Design review of a nanobody against a bacterial VapC toxin

Target, a VapC family toxin from a type II toxin-antitoxin system: MKTKRLLDSYAVLAYLNGEPAAEAVEQAMKDAEDSGSSLLMSEINIGEVYYILSRKRGPEKADYFFDTILKGLPIEGLPVDFSLILQASRLKAKYPLSYADCFAAAQAIRSEASILTGDPEFKAVEELVTIEWLA

Starting nanobody (VHH), 121 residues: DVQLVESGGGLVQPGGSLRLSCAASGFTPGSSKTGWFRQAPGKEREFIGSILWFNGKAFYAVSEKGRFTISRDNSKNTLYLQMNSLRPEDTAVYYCAAGPILSDGEDYDYWGQGTLVTVSS

The site was largely helical. In the starting design, CDR2 laid Phe54 against target Glu26, Met29, Lys30, Leu73 and Pro74, while binder Asn55 hydrogen-bonded to target Glu33 and the Gly72 backbone. Binder Lys57 also met that glycine, and binder Phe59 covered target Thr68, Ile69 and Gly72.

From CDR3, Ile101 rested on target Tyr15, Leu16 and Ile69. Binder Leu102 sat among target Leu16, Leu53, Lys61 and Phe65, with its backbone hydrogen-bonded to the lysine. Binder Asp104 and Asp107 formed salt bridges to the same lysine, and Lys33 of CDR1 hydrogen-bonded to target Tyr64.

Numbering is sequential along each chain and follows no antibody scheme. All structures, and all judgments of a mutation's effect on binding, were computed rather than measured. Each design was built from and compared with the current lead, initially the starting nanobody.

1. K33F with I101M was predicted to weaken affinity for the target. In CDR1, phenylalanine could not replace the lysine's hydrogen bond to target Tyr64 and found no lasting contact. In CDR3, Met101 kept the isoleucine's partners and added a backbone hydrogen bond with target Leu16, but binder Leu102 lost its hold on target Lys61. The losses probably outweighed the gain, and neither mutation was kept.

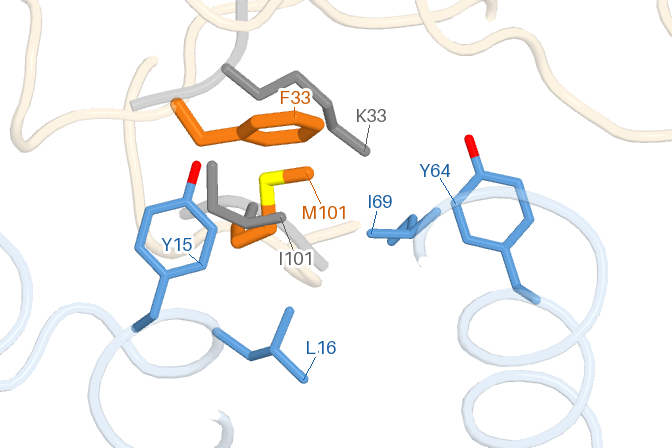
K33F and I101M with target Tyr15, Leu16, Tyr64 and Ile69, showing old side chains in gray, new ones in orange and target residues in blue. The close-ups each come from a single predicted structure, whose polar contacts are dashed; some don't hold up in repeat predictions, and the text doesn't count them.

2. Through D104E and D107E, the binder's predicted affinity rose. Both CDR3 positions kept their salt bridges to target Lys61, and Glu104 still leaned on target Tyr64. Binder Leu102 gained contact with target Tyr64 and Ile69. Glutamate carries the same charge one methylene farther out, which may have let the loop settle more comfortably. This design became the current lead.

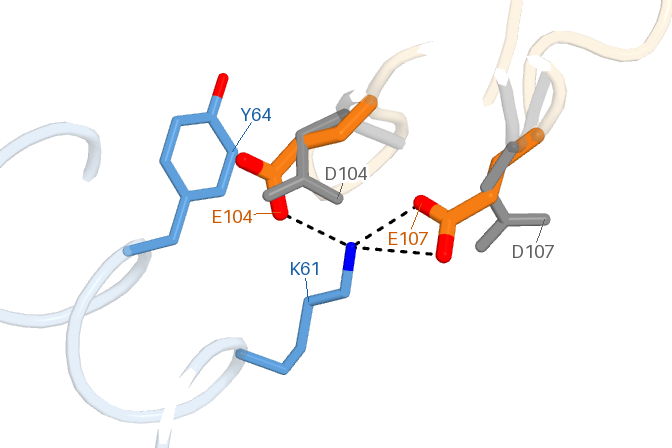
D104E and D107E beside target Lys61 and Tyr64.

3. E104W appeared detrimental to modelled binding. Tryptophan stayed against target Tyr64 and reached target Glu60, but gave up the salt bridge to target Lys61. Since this was the only mutation, charge seemed to matter more here than added aromatic surface. Glu104 was retained.

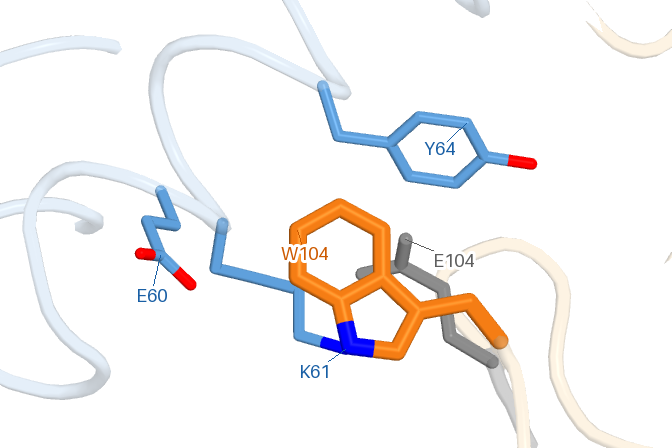
E104W with target Glu60, Lys61 and Tyr64.

4. In this model, N55Q and L102S left the binder far worse at binding the target. The complex could not be placed reliably, so no new contacts could be read. Serine was probably too small and polar for the leucine's hydrophobic surroundings, and glutamine may have overshot the hydrogen bonds to target Glu33 and Gly72. Both were dropped.

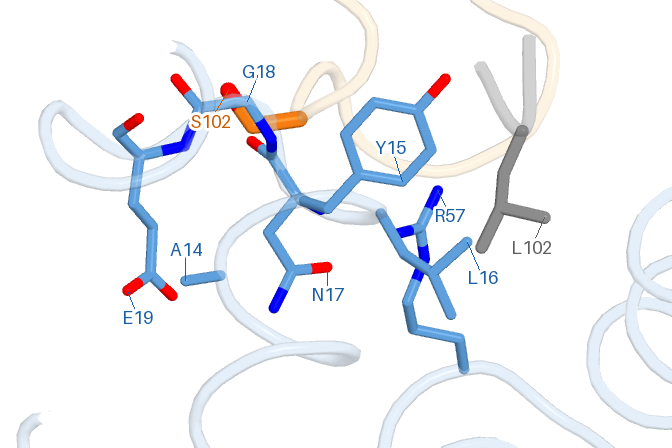
L102S laid onto the earlier design's pose, near target Tyr15, Leu16, Asn17 and Arg57.

5. The model indicated that L52Q with I101M greatly weakened the interface. Leu52 of CDR2 had only grazed target Gly72 and Leu73, yet the variant had no dependable binding geometry. Met101 had kept its contacts in design 1, which cast some suspicion on polar Gln52 beside a nonpolar surface, although it was not tested alone. The current lead stood.

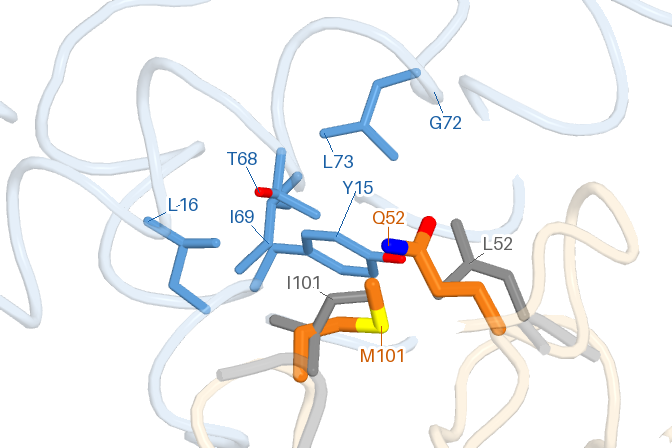
L52Q and I101M with target Tyr15, Leu16, Ile69, Gly72 and Leu73.

6. For F54T, L102W and S103V, the prediction was much weaker affinity. No trustworthy arrangement emerged. Threonine removed the broad CDR2 ring that had spanned target Met29 and its neighbors, while tryptophan may have crowded the leucine's space. Binder Ser103 had only brushed target Tyr64. The effects could not be separated, and all were discarded.

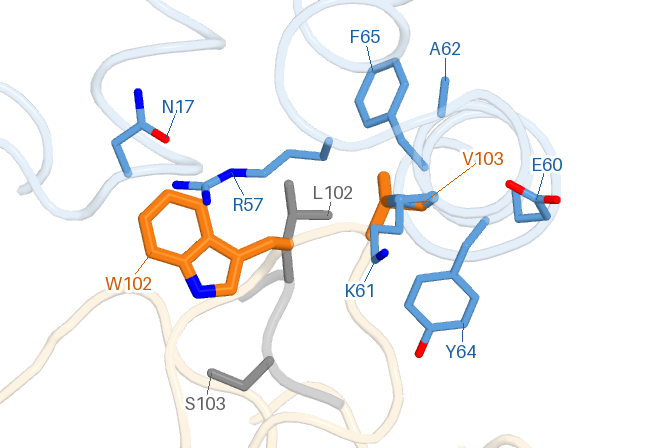
L102W and S103V near target Arg57, Lys61, Tyr64 and Phe65.

7. With N55S, F59W and L102F, predicted affinity fell sharply, and the binder shifted on the target. In CDR2, the shorter Ser55 lost the hydrogen bonds to target Glu33 and Gly72, and Trp59 left the patch formed by target Thr68, Ile69 and Gly72. Binder Phe102 kept most of the leucine's neighbors, but lost the backbone hydrogen bond to target Lys61. The larger rings may have displaced the loops. Nothing was carried forward.

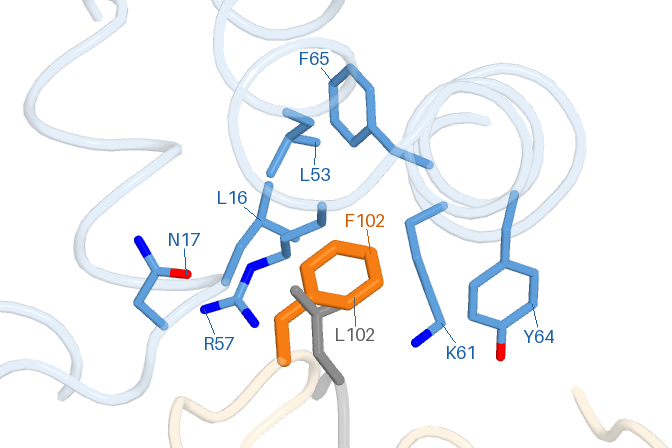
L102F with the old binder laid onto the new pose, among target Leu16, Leu53, Arg57, Lys61 and Phe65.

8. I101V with L102V appeared highly detrimental to computed binding. Binder Val101 still reached target Tyr15, Leu16 and Ile69. Binder Val102, however, held only target Leu16, now with a backbone hydrogen bond as well, and lost target Leu53, Lys61, Tyr64, Phe65 and Ile69. Valine was probably too short at 102, and the pair was set aside.

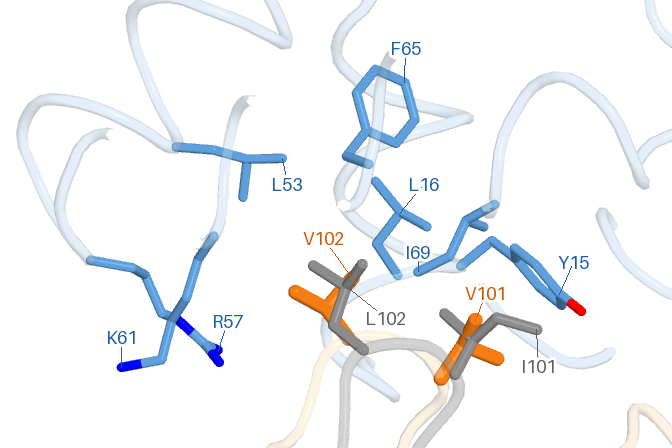
I101V and L102V with target Tyr15, Leu16, Leu53, Lys61, Phe65 and Ile69.

9. In this model, L102Y alone made the nanobody a much poorer binder. Where leucine had nestled among target Leu16, Leu53 and Phe65, tyrosine gave no reliable complex. A rigid ring with a polar tip probably fitted badly in a space suited to a compact aliphatic group. Leu102 stayed.

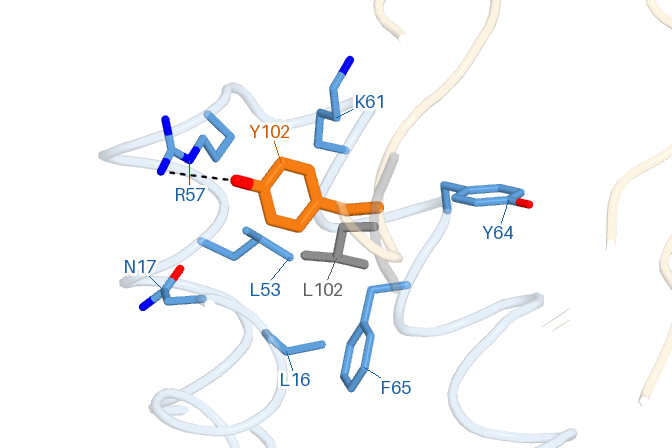
L102Y among target Leu16, Leu53, Lys61, Tyr64 and Phe65.

10. According to the model, P100N strengthened the interface. The CDR3 proline had made only glancing contact with target Leu16, whereas asparagine hydrogen-bonded to that residue's backbone. Proline has no hydrogen-bond donor, so the new bond was a plausible cause. The gain came even though binder Leu102 lost contact with target Tyr64 and Ile69. This design became the current lead.

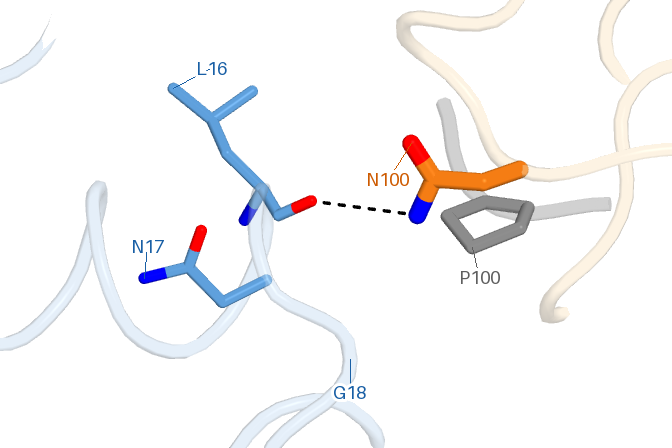
P100N beside target Leu16, Asn17 and Gly18.

11. P29S, T34M and I101V together were predicted to improve affinity. Neither CDR1 position, 29 or 34, engaged the target steadily before or after, and binder Val101 kept the isoleucine's partners, so the contacts did not explain the gain. The result did support L102V as the main liability in design 8. All three mutations entered the current lead.

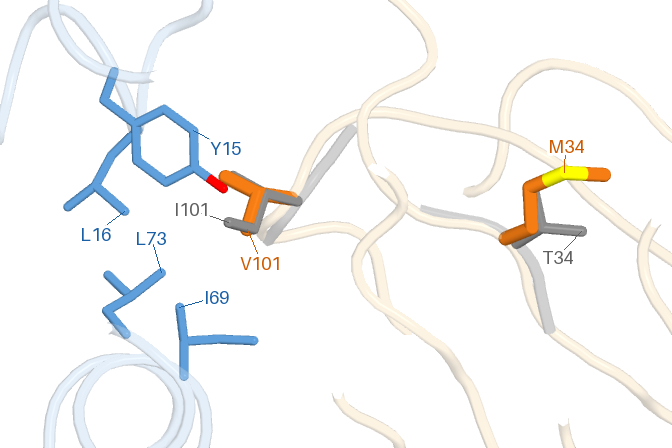
I101V and T34M with target Tyr15, Leu16, Ile69 and Leu73.

12. When F54H and L102E were introduced, expected affinity fell steeply. The binder could not be positioned with confidence. Both hydrophobic anchors had become more polar: histidine replaced the ring against target Met29 and Leu73, and glutamate would probably have had to bury a charge near target Leu53 and Phe65. Neither was adopted.

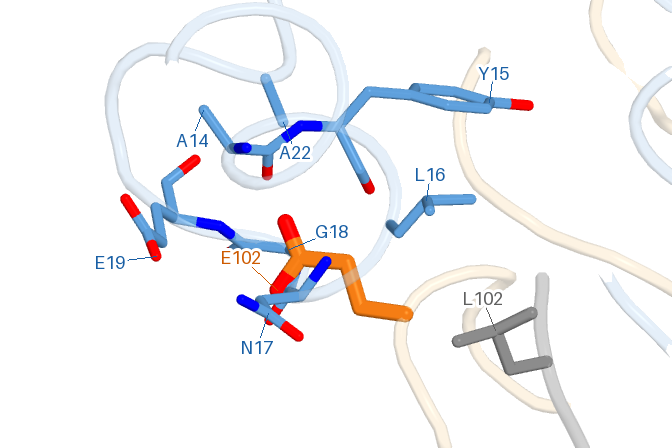
L102E laid onto the earlier design's pose, near target Tyr15, Leu16, Asn17 and Glu19.

13. K33L, F54V and E106D appeared strongly detrimental to predicted binding. Binder Leu33 could not hydrogen-bond to target Tyr64. Binder Val54 kept target Glu26, Met29 and Lys30 but no longer reached Leu73 and Pro74 in the target loop. Binder position 106 made no stable contact either way, making the other mutations the likelier causes. The current lead was unchanged.

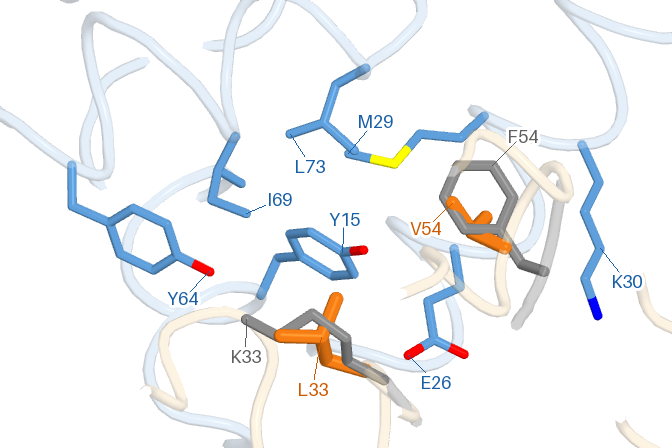
F54V and K33L with target Glu26, Met29, Lys30, Tyr64 and Leu73.

14. As modelled, S32Y, N55D and L102I left the binder worse at binding. Binder Asp55 lost the asparagine's hydrogen bonds and set a negative charge near target Glu33, a likely repulsion. Binder Ile102 preserved much of the leucine's contact, though not with target Leu53, and Tyr32 of CDR1 stayed as peripheral as the serine. New backbone hydrogen bonds formed, but the one from binder Asn100 to target Leu16 disappeared. The mutations were not kept.

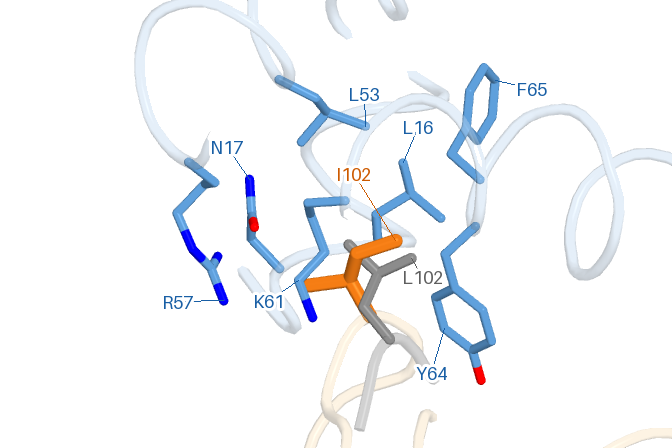
L102I among target Leu16, Leu53, Lys61, Tyr64 and Phe65.

15. The model indicated that S29A, L52W and F54R severely weakened the interface. Binder Trp52 gained a hydrogen bond to target Tyr15, and binder Arg54 formed salt bridges with target Glu26 and Glu33, while Ala29 of CDR1 remained uninvolved. However, position 54 lost target Lys30, Leu73 and Pro74, and binder Asn55 lost its hydrogen bonds. The new polar pairs apparently could not replace the original CDR2 fit, and the design was dropped.

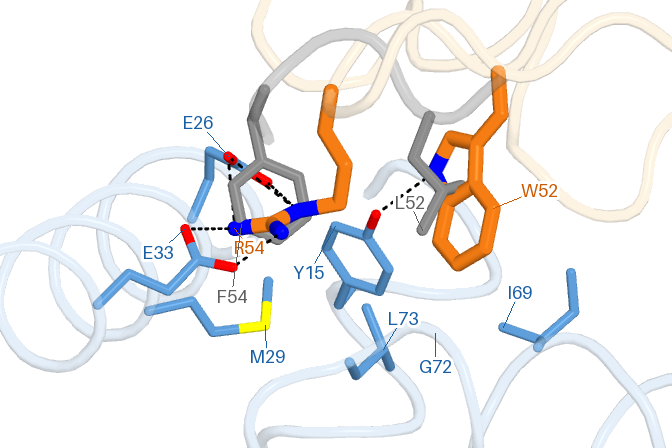
F54R and L52W with target Tyr15, Glu26, Met29, Glu33 and Leu73.

16. V101Y with S103F was predicted to lower affinity greatly. Binder Tyr101 left the valine's hydrophobic patch for target Asn17, while the formerly marginal position 103 moved onto target Leu16, Leu53, Lys61 and Ile69. Binder Leu102 lost target Leu53, and binder Lys33 and Asn100 lost their hydrogen bonds. The added bulk seemed to have rearranged CDR3, and the current lead stood.

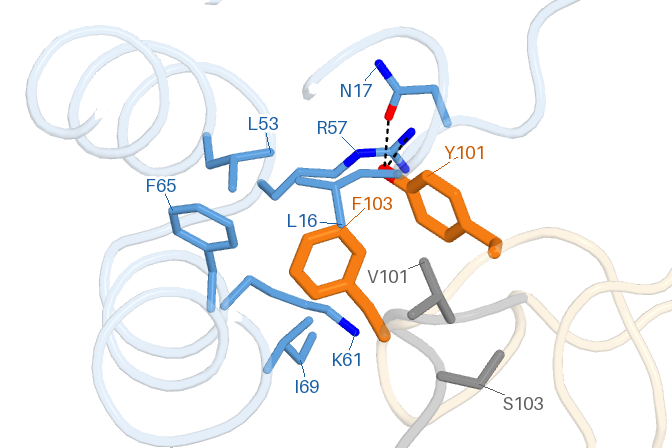
V101Y and S103F with target Leu16, Asn17, Leu53, Lys61 and Ile69.

17. Through E104P, computed affinity fell a long way. Proline lay against target Lys61 and Tyr64 but could not form the salt bridge, and the backbone of binder Leu102 lost its hydrogen bond to that lysine. Removing the charge while also constraining the loop may explain why this cost more than E104W. Glu104 was retained.

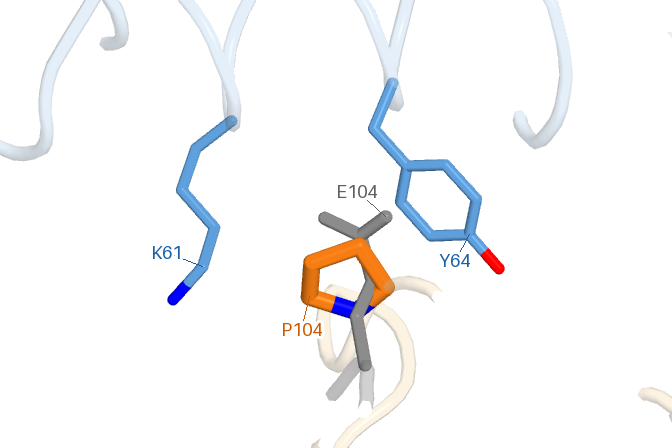
E104P beside target Lys61 and Tyr64.

The best overall was design 11, which carried P29S, T34M, P100N, I101V, D104E and D107E. It had a confidently modelled interface and was predicted to bind far better than the starting nanobody.

Final sequence: DVQLVESGGGLVQPGGSLRLSCAASGFTSGSSKMGWFRQAPGKEREFIGSILWFNGKAFYAVSEKGRFTISRDNSKNTLYLQMNSLRPEDTAVYYCAAGNVLSEGEEYDYWGQGTLVTVSS

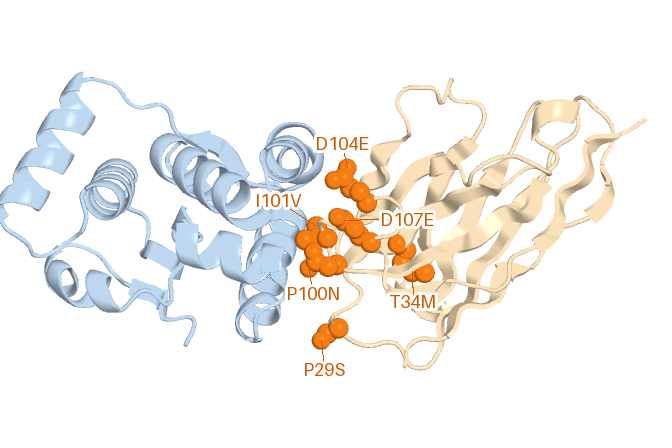
The final complex, with the target in pale blue, the binder in pale orange and side chains that differ from the start as orange spheres.

For this target, the predictions favor closely fitted hydrophobic anchors bordered by polar contacts. In CDR3, they favor leucine at 102, against target Leu16, Leu53 and Phe65. Every design that replaced it fared worse, although only tyrosine was tested alone. Beside it, they favor a small branched residue such as valine at 101, and asparagine at 100 to bond with the target Leu16 backbone. Target Lys61 is best met by acidic side chains at 104 and 107, with the glutamate pair preferred over the aspartate pair.

In CDR2, the predictions favor Phe54 to span from target Met29 to Leu73 and Pro74, neutral Asn55 facing target Glu33, and Phe59 over target Thr68 and Ile69. In CDR1, they favor Lys33 as a donor to target Tyr64. These preferences rest on combined mutations and are less certain. The changes to avoid are shrinking or charging the anchors at 54 and 102, putting aromatic bulk at 101 to 103, placing an acid at 55, and removing the charge at 104. New contacts did not improve predicted binding when they came at the expense of these features.